Reshaping a minibinder against a flavin reductase family protein

The target, a flavin reductase family protein from Alicyclobacillaceae (possibly a single domain of it): MVQTVDKTEFRKVLGQFATGVTVVTMEADDGIHGMTANSFTSVSLEPPLVLVCIAKGSRMAKHIQSSHSFCITILAAQQESLSRYFAGGRGLDVKPDFEFVPFSGTHRVAGGLGALACERADVFSAGDHDIVLGRVISLYRAEEAIEPLLFFAGAYAERRRDE

The starting binder, 64 residues long: SIRFEDFSPEVQAELQRLAEELGRLQDAWQEALGEGAPREEVGELAQASRVVAQAIVETIHENS

Backbone model:
């Protein structure tokens, strides 16, 4: 009878399941702010709800309290440097080129394969983080086939070799 | 509509525990990603975060 599994191997196996990468954006008085997030999760289809996790000490947390809306952009394969930029930017020699695009009263990041414009539905305060529920009010999906930015243990997306 | 304040104190305590765990994992993931850590490390943190986020969703559904 198997009693337990090795925790290191467990994490390695879980890492074989590819995950996407998102950037959460919000407009404030001093401009548009973004934060790379992997906690984006659907909550329900009806009503259309998602959740994200926001650190309370972040600039994003200040804006989520005063702003009713935000956007979640799903990043494309070529946007890896942008994902690092919105996660703090360490290890980048130069700021990546990108644009914000107006989207249903929010701003999406140009070049992604999809985006969700959200209104803040509720906030759960939990220690150093907030869980934010968003009601999805608008959807964007790129018409062109765009490869997603994926995190996959031991490899990036297979299509990078096409260059 | 889902409102967190409507859950029982016991459910709110479980959501607190899960949300704190999610927050720690997301902080570690963002730091690893921003520092350009190896793909395997970043991917493992991302998957762990996803598991906890799903547990939060399940807790919400079970008590809604």
């Amino acid at each position: 009878m198997v009693q337990t599994v090795d925790k290191t191997e467990f994490r390695k196996v879980l890492g074989q399941f590819a995950t996407g990468v998102t950037v959460v954006t919000m407009e404030a008085d001093d401009g548009i702010h973004g934060m790379t997030a992997n906690s984006f999760t659907s909550v329900s289809l009806e009503p259309p709800l998602v959740l994200v996790c926001i650190a309370k000490g972040s600039r994003m947390a200040k804006h989520i309290q005063s702003s009713h809306s935000f956007c979640i952009t799903i990043l494309a394969a070529q946007q890896e440097s942008l994902s690092r930029y919105f996660a703090g930017g360490r290890g980048l020699d130069v700021k990546p080129d990108f644009e914000f695009v107006p989207f249903s009263g929010t701003h999406r990041v140009a070049g992604g394969l999809g985006a969700l414009a959200c209104e803040r539905a509720d906030v759960f305060s939990a220690g150093d983080h907030d869980i934010v529920l968003g009601r999805v009010i608008s959807l964007y999906r790129a018409e062109e086939a765009i490869e997603p930015l994926l995190f996959f243990a031991g490899a990036y997306a297979e299509r990078r070799r096409d260059e | 509509s889902i409102r967190f304040e409507d859950f029982s104190p016991e459910v709110q305590a479980e959501l607190q525990r899960l949300a704190e765990e999610l927050g720690r994992l997301q902080d570690a993931w963002q730091e690893a990603l921003g520092e350009g850590a190896p793909r395997e490390e970043v991917g493992e943190l991302a998957q762990a975060s996803r598991v906890v986020a799903q547990a939060i969703v399940e807790t919400i559904h079970e008590n809604s």

The binder began as an N-terminal loop and two helices. The loop and early helix 1 lay against target strands bearing F124, I131 and L133. Helix 1 then crossed target T36 to S39 and ended beside target A87 and R90, while helix 2 ran back past target F151, N38 and V43. All the structures and binding effects described here were computed, and none was measured.

Trial 1. L33->V and A46->I, made together, were predicted to stabilize the complex. Late in helix 1, valine kept leucine's packing against target S83, A87 and F151 and traded T36 for R84. In helix 2, alanine had only grazed the target, whereas isoleucine settled against its N38 and F151. Better filling may have outweighed the hydrogen bonds that binder Q26 lost to target S39 and C53, although neither substitution was tested alone. This design became the incumbent, the best so far and the base for further changes.

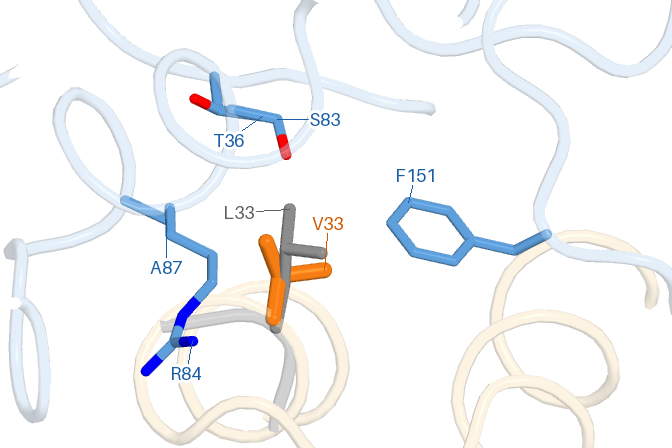
L33->V beside target T36, S83, R84, A87 and F151, with the old side chain gray, the new one orange and target residues blue. These views use one predicted model apiece and draw its polar contacts as dashes; the text counts only contacts that most of the models share.

Trial 2. E20->D ranked lower than the incumbent. The helix 1 glutamate had rested on target A126, but aspartate, with the same charge and one methylene less, only brushed A126 and G127, suggesting that reach mattered. Farther along, binder G34 lost its hydrogen bond to target R90, and binder E35 its packing there.

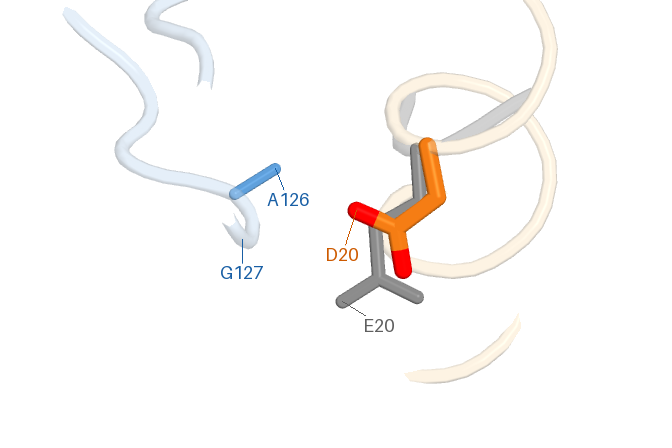
E20->D beside target A126 and G127.

Trial 3. G34->K was predicted to be strongly deleterious. At the end of helix 1, glycine had made a backbone-to-backbone hydrogen bond with target R90. The lysine variant could not be placed reliably, so its contacts were unknown. A long, positive side chain may have crowded or repelled that arginine.

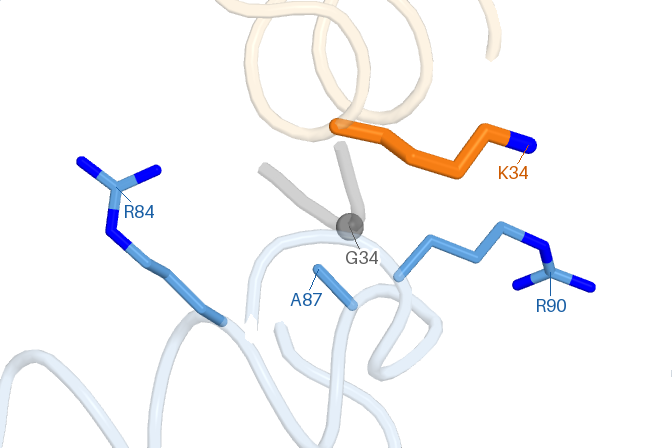
G34->K with target R84, A87 and R90.

Trial 4. Combining G23->H with G43->W was expected to hurt badly. The backbone of G23 in helix 1 had hydrogen-bonded to target H129, and G43 in helix 2 had skimmed target F151. No trustworthy binding arrangement emerged. Glycine lets a helix approach a surface closely, so either new ring could have been too bulky.

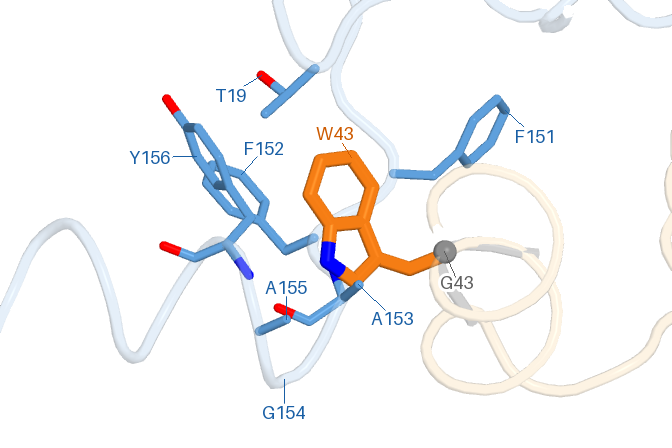
G43->W laid onto the earlier design's pose, near target T19 and F151 through Y156.

Trial 5. F4->L was predicted to destabilize the complex greatly. In the binder's opening loop, phenylalanine had covered target D122, V123 and F124. Leucine kept the backbone hydrogen bond to D122 but packed only against target F124 and L133, while binder I2 lost contact with L133. The broad, flat ring probably suited this strand surface better than a branched chain.

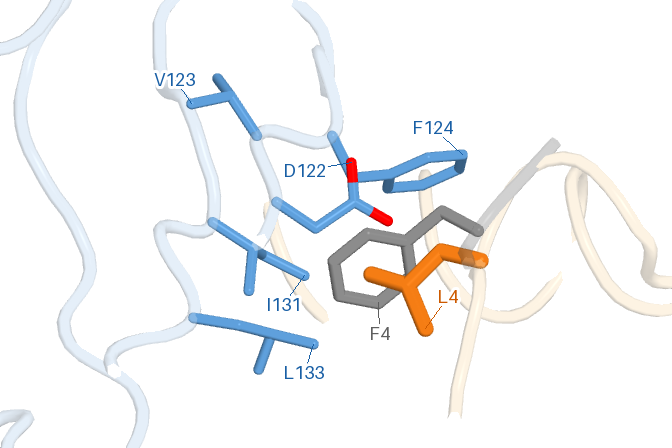
F4->L against target D122, V123, F124 and L133.

Trial 6. With E35->Q and H61->V, the design ranked far lower. Neutral glutamine gave up the salt bridge and packing between the end of helix 1 and target R90. Near the end of helix 2, valine could not replace histidine's hydrogen bond to the backbone of target V43. Either polar loss, or both, could have been responsible.

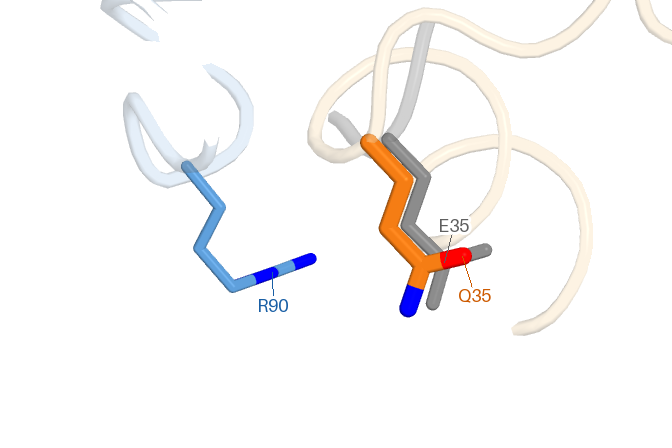
E35->Q beside target R90.

Trial 7. E40->R was predicted to be neutral. The helix 2 glutamate had no consistent partner on the target, and arginine only just reached target F151. Reversing a charge at the rim of the interface apparently mattered little, and the incumbent stayed.

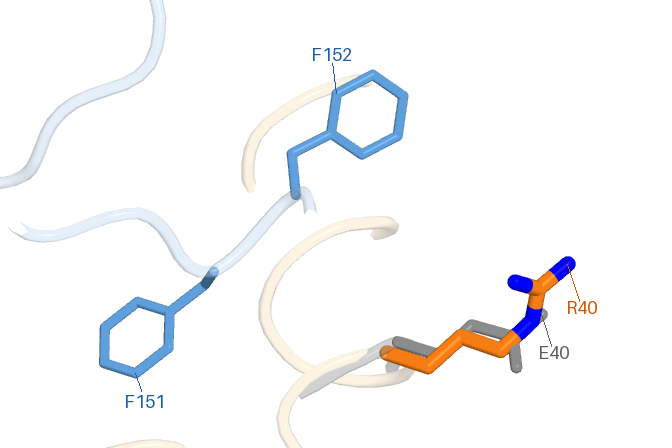
E40->R near target F151 and F152.

Trial 8. Together, L15->M and I46->V were expected to reduce affinity. In helix 1, methionine lay against target F124 as leucine had. In helix 2, the smaller valine lost isoleucine's packing with target N38 and F151, and new contacts from binder R39 and Q47 apparently did not compensate. Position 46 was the likelier cause, though the pairing left that unproven.

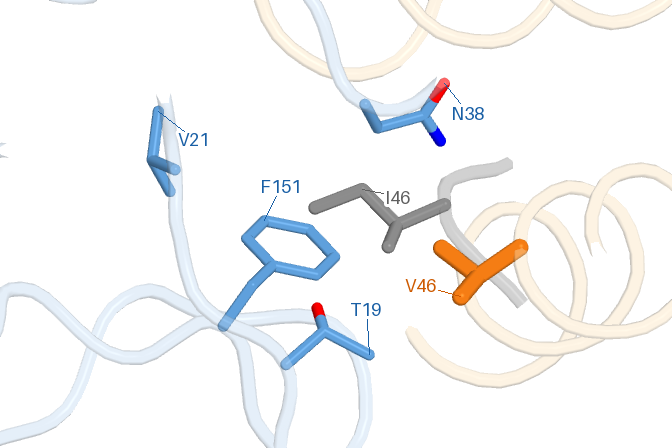
I46->V among target T19, V21, N38 and F151.

Trial 9. F4->K with R50->V ranked far below the incumbent. The variant had no dependable placement on the target. Lysine put a charge where the loop's ring had met target V123 and F124, and valine removed a helix 2 side chain that had hydrogen-bonded to the backbone of target F17 and A18. Both changes plausibly contributed.

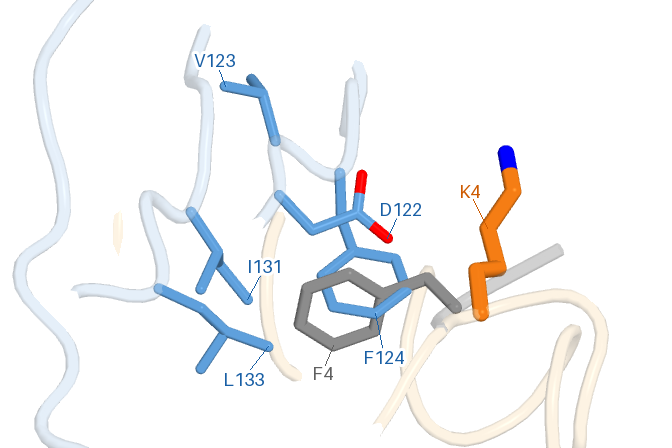
F4->K beside target D122, V123, F124 and L133.

Trial 10. Q16->M and A19->P were jointly predicted to be highly deleterious. In helix 1, Q16 had leaned on target F124 and A126, and A19 on target F124 and I131. The new complex was too uncertain for its contacts to be read. Proline lacks the backbone NH that a helix needs, so distortion was a likely explanation, but methionine's share was unknown.

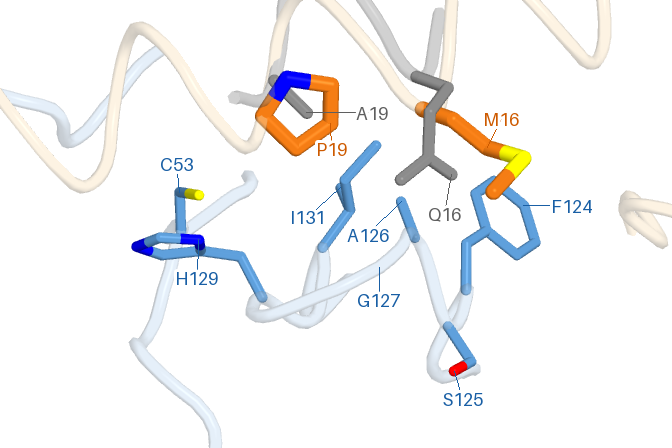
A19->P and Q16->M near target F124, A126, H129 and I131.

Trial 11. Q16->Y was expected to hurt. Tyrosine preserved the packing against target F124 and A126 and added a hydrogen bond to the backbone of target G127. On the other helix, however, binder S49 lost its hydrogen bond to target N38. The local contacts did not explain the result, though the ring may have shifted how the binder sat.

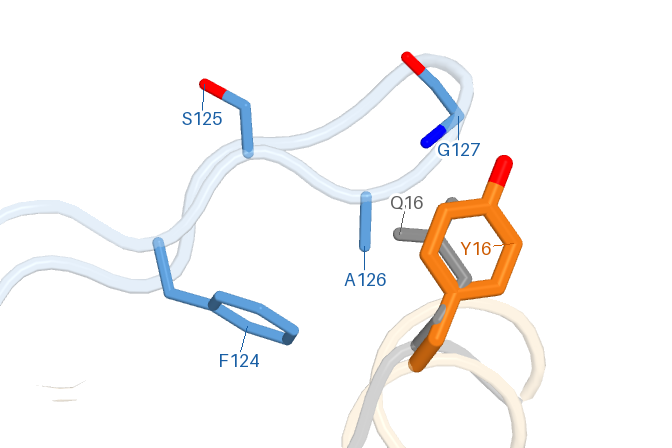
Q16->Y alongside target F124 through G127.

Trial 12. R50->N was predicted to destabilize the complex. Arginine had stretched from helix 2 to target F17 and A18, packing against them and hydrogen-bonding to their backbone. Asparagine was probably too short for that, and made only glancing contact with target N38. The hydrogen bond from binder S49 to N38 also disappeared.

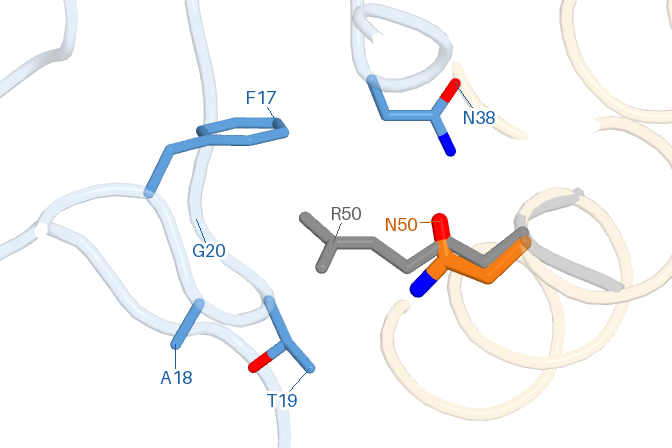
R50->N with target F17, A18, T19 and N38.

Trial 13. For Q16->E, the expectation was reduced affinity. Glutamate has nearly the shape of glutamine, yet it held on to target F124 while losing A126, and binder E35 stopped packing against target R90. A negative charge was perhaps poorly suited to the largely nonpolar patch under position 16.

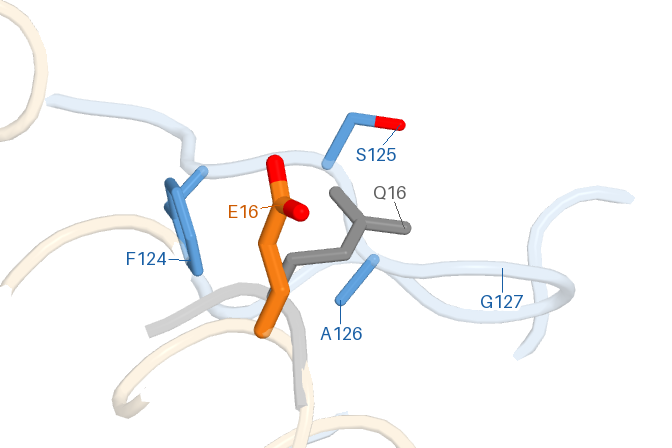
Q16->E next to target F124 through G127.

Trial 14. W29->F was predicted to be beneficial. Both rings reached from helix 1 to target V21, T36, A37 and N38. The difference appeared a helical turn away, where binder Q26 gained packing with target A37 and a hydrogen bond to target S39. The smaller ring may have let the helix seat more closely. This variant became the incumbent.

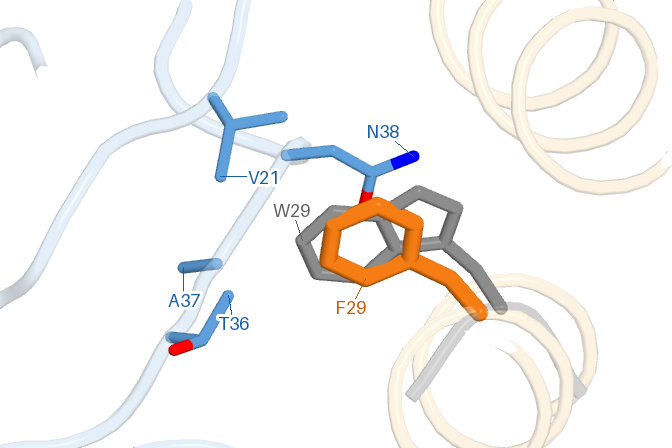
W29->F against target V21, T36, A37 and N38.

Trial 15. E44->R left the ranking about the same. Neither side chain made lasting contact with the target from this helix 2 position, which probably explained the indifference to charge. The substitution was not kept.

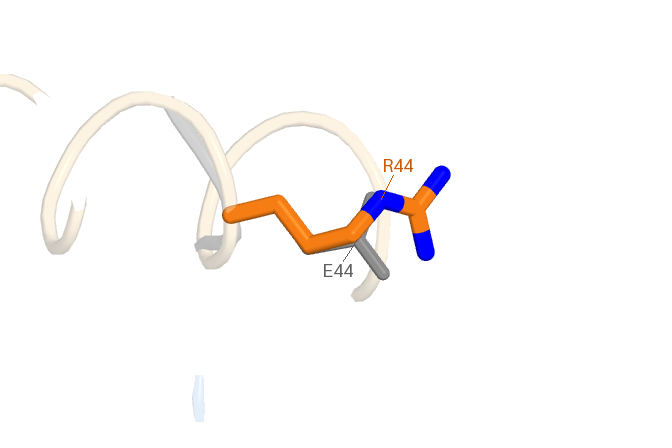
E44->R, with no target residue close enough to draw.

Trial 16. L45->K was expected neither to help nor to hurt. In helix 2, both leucine and lysine merely grazed target N38. Binder Q26 exchanged contacts with target T36, A37 and N38 for contacts with target C53, apparently an even trade. The incumbent remained.

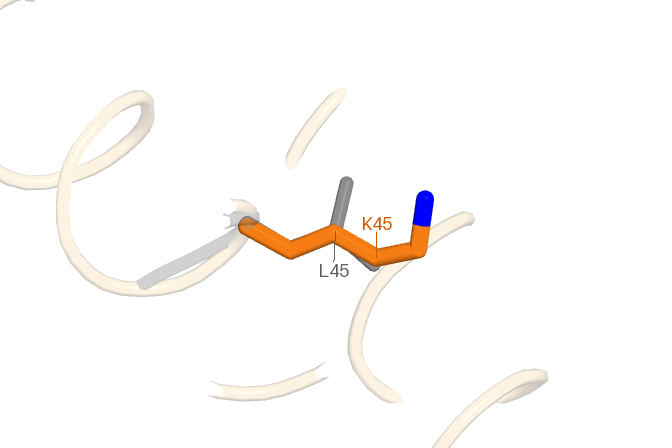
L45->K, with no target residue near enough to show.

Trial 17. The pair I2->T and I46->A ranked lower. Threonine in the opening loop lost isoleucine's hydrophobic packing with target L49 and L133. Alanine in helix 2 still met target T19 and N38 but no longer reached F151, although binder F29 and V33 picked up contact with that ring. Both substitutions removed nonpolar surface, and their effects could not be separated.

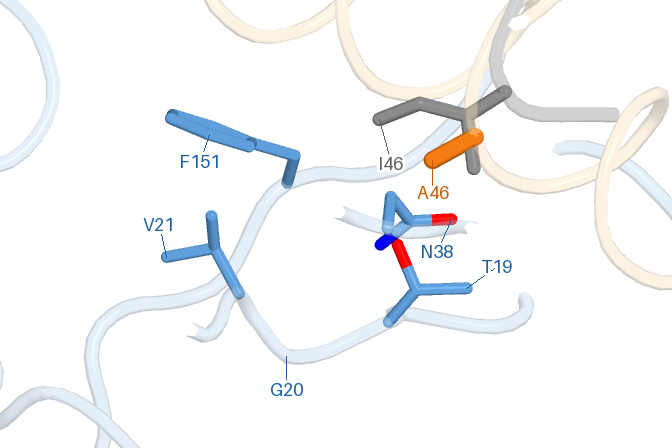
I46->A among target T19, V21, N38 and F151.

Trial 18. L15->I was predicted to leave the stability of the complex essentially unchanged. Both isomers rested on target F124 from helix 1, suggesting that this contact tolerated a different branching pattern. The incumbent kept its leucine.

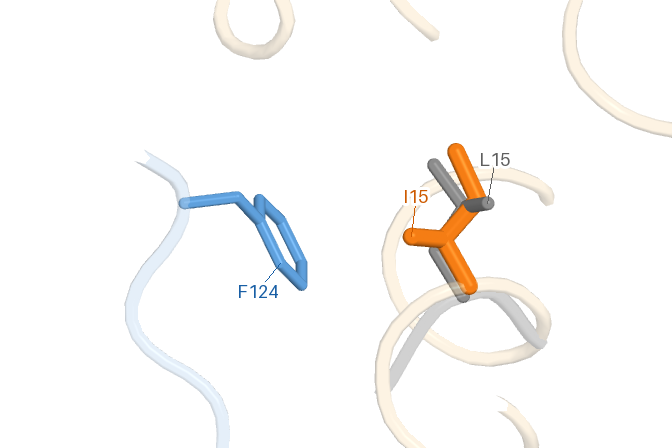
L15->I beside target F124.

Trial 19. A53->L was expected to enhance affinity. The helix 2 alanine had touched only target T41, while leucine spanned T41 and S39. Binder Q26 also gained packing with target S39, and binder I46 with target F152, although binder Q30 and V57 lost their packing with target M35 and V43, respectively. Leucine probably filled space that alanine had left open, and it was kept.

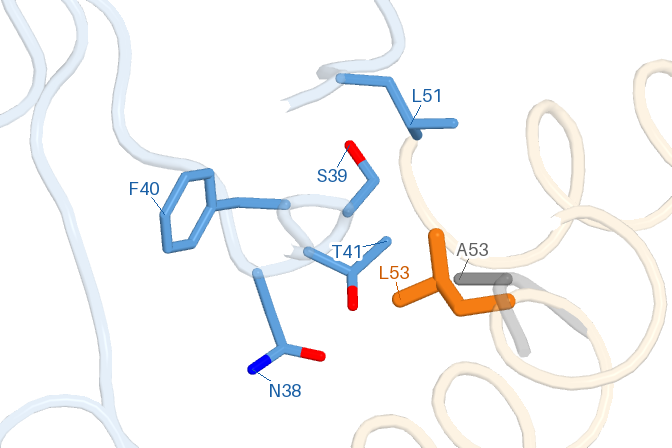
A53->L with target N38, S39, F40, T41 and L51.

The best design came from trial 19. It carried W29->F, L33->V, A46->I and A53->L, ranked far higher than the starting binder, and had a confidently predicted interface.

Its sequence: SIRFEDFSPEVQAELQRLAEELGRLQDAFQEAVGEGAPREEVGELIQASRVVLQAIVETIHENS

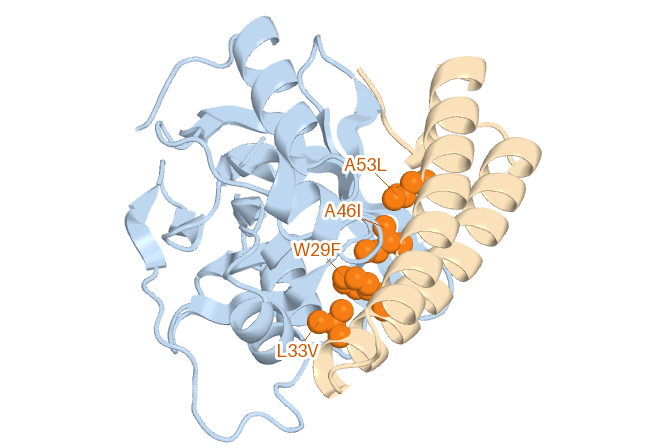
The whole final complex, with the target pale blue, the binder pale orange and the side chains that differ from the start as orange spheres.

Against this target, the predictions favored nonpolar side chains sized to the surface. Binder F4 was better aromatic than aliphatic over target D122 to F124, with I2, A19 and either leucine or isoleucine at 15 covering the same group of strands. Over target V21 and T36 to N38, phenylalanine at binder position 29 was preferred to tryptophan, while over target S39 and T41, leucine at 53 was preferred to alanine. Binder V33 and I46 near target F151 were also favored, though only on evidence from paired substitutions.

Around that packing, the predictions favored keeping the binder's neutral Q16 and the long side chains of E20 and R50, along with E35 and H61, which were tested only together. They argued against lysine in place of binder G34 beside target R90 and, again from paired changes, against large rings at binder G23 and G43 or proline within helix 1. Adding positive charge at the peripheral binder positions 40, 44 and 45 offered no predicted benefit. Every predicted gain came from adjusting the size of hydrophobic side chains that already faced the target.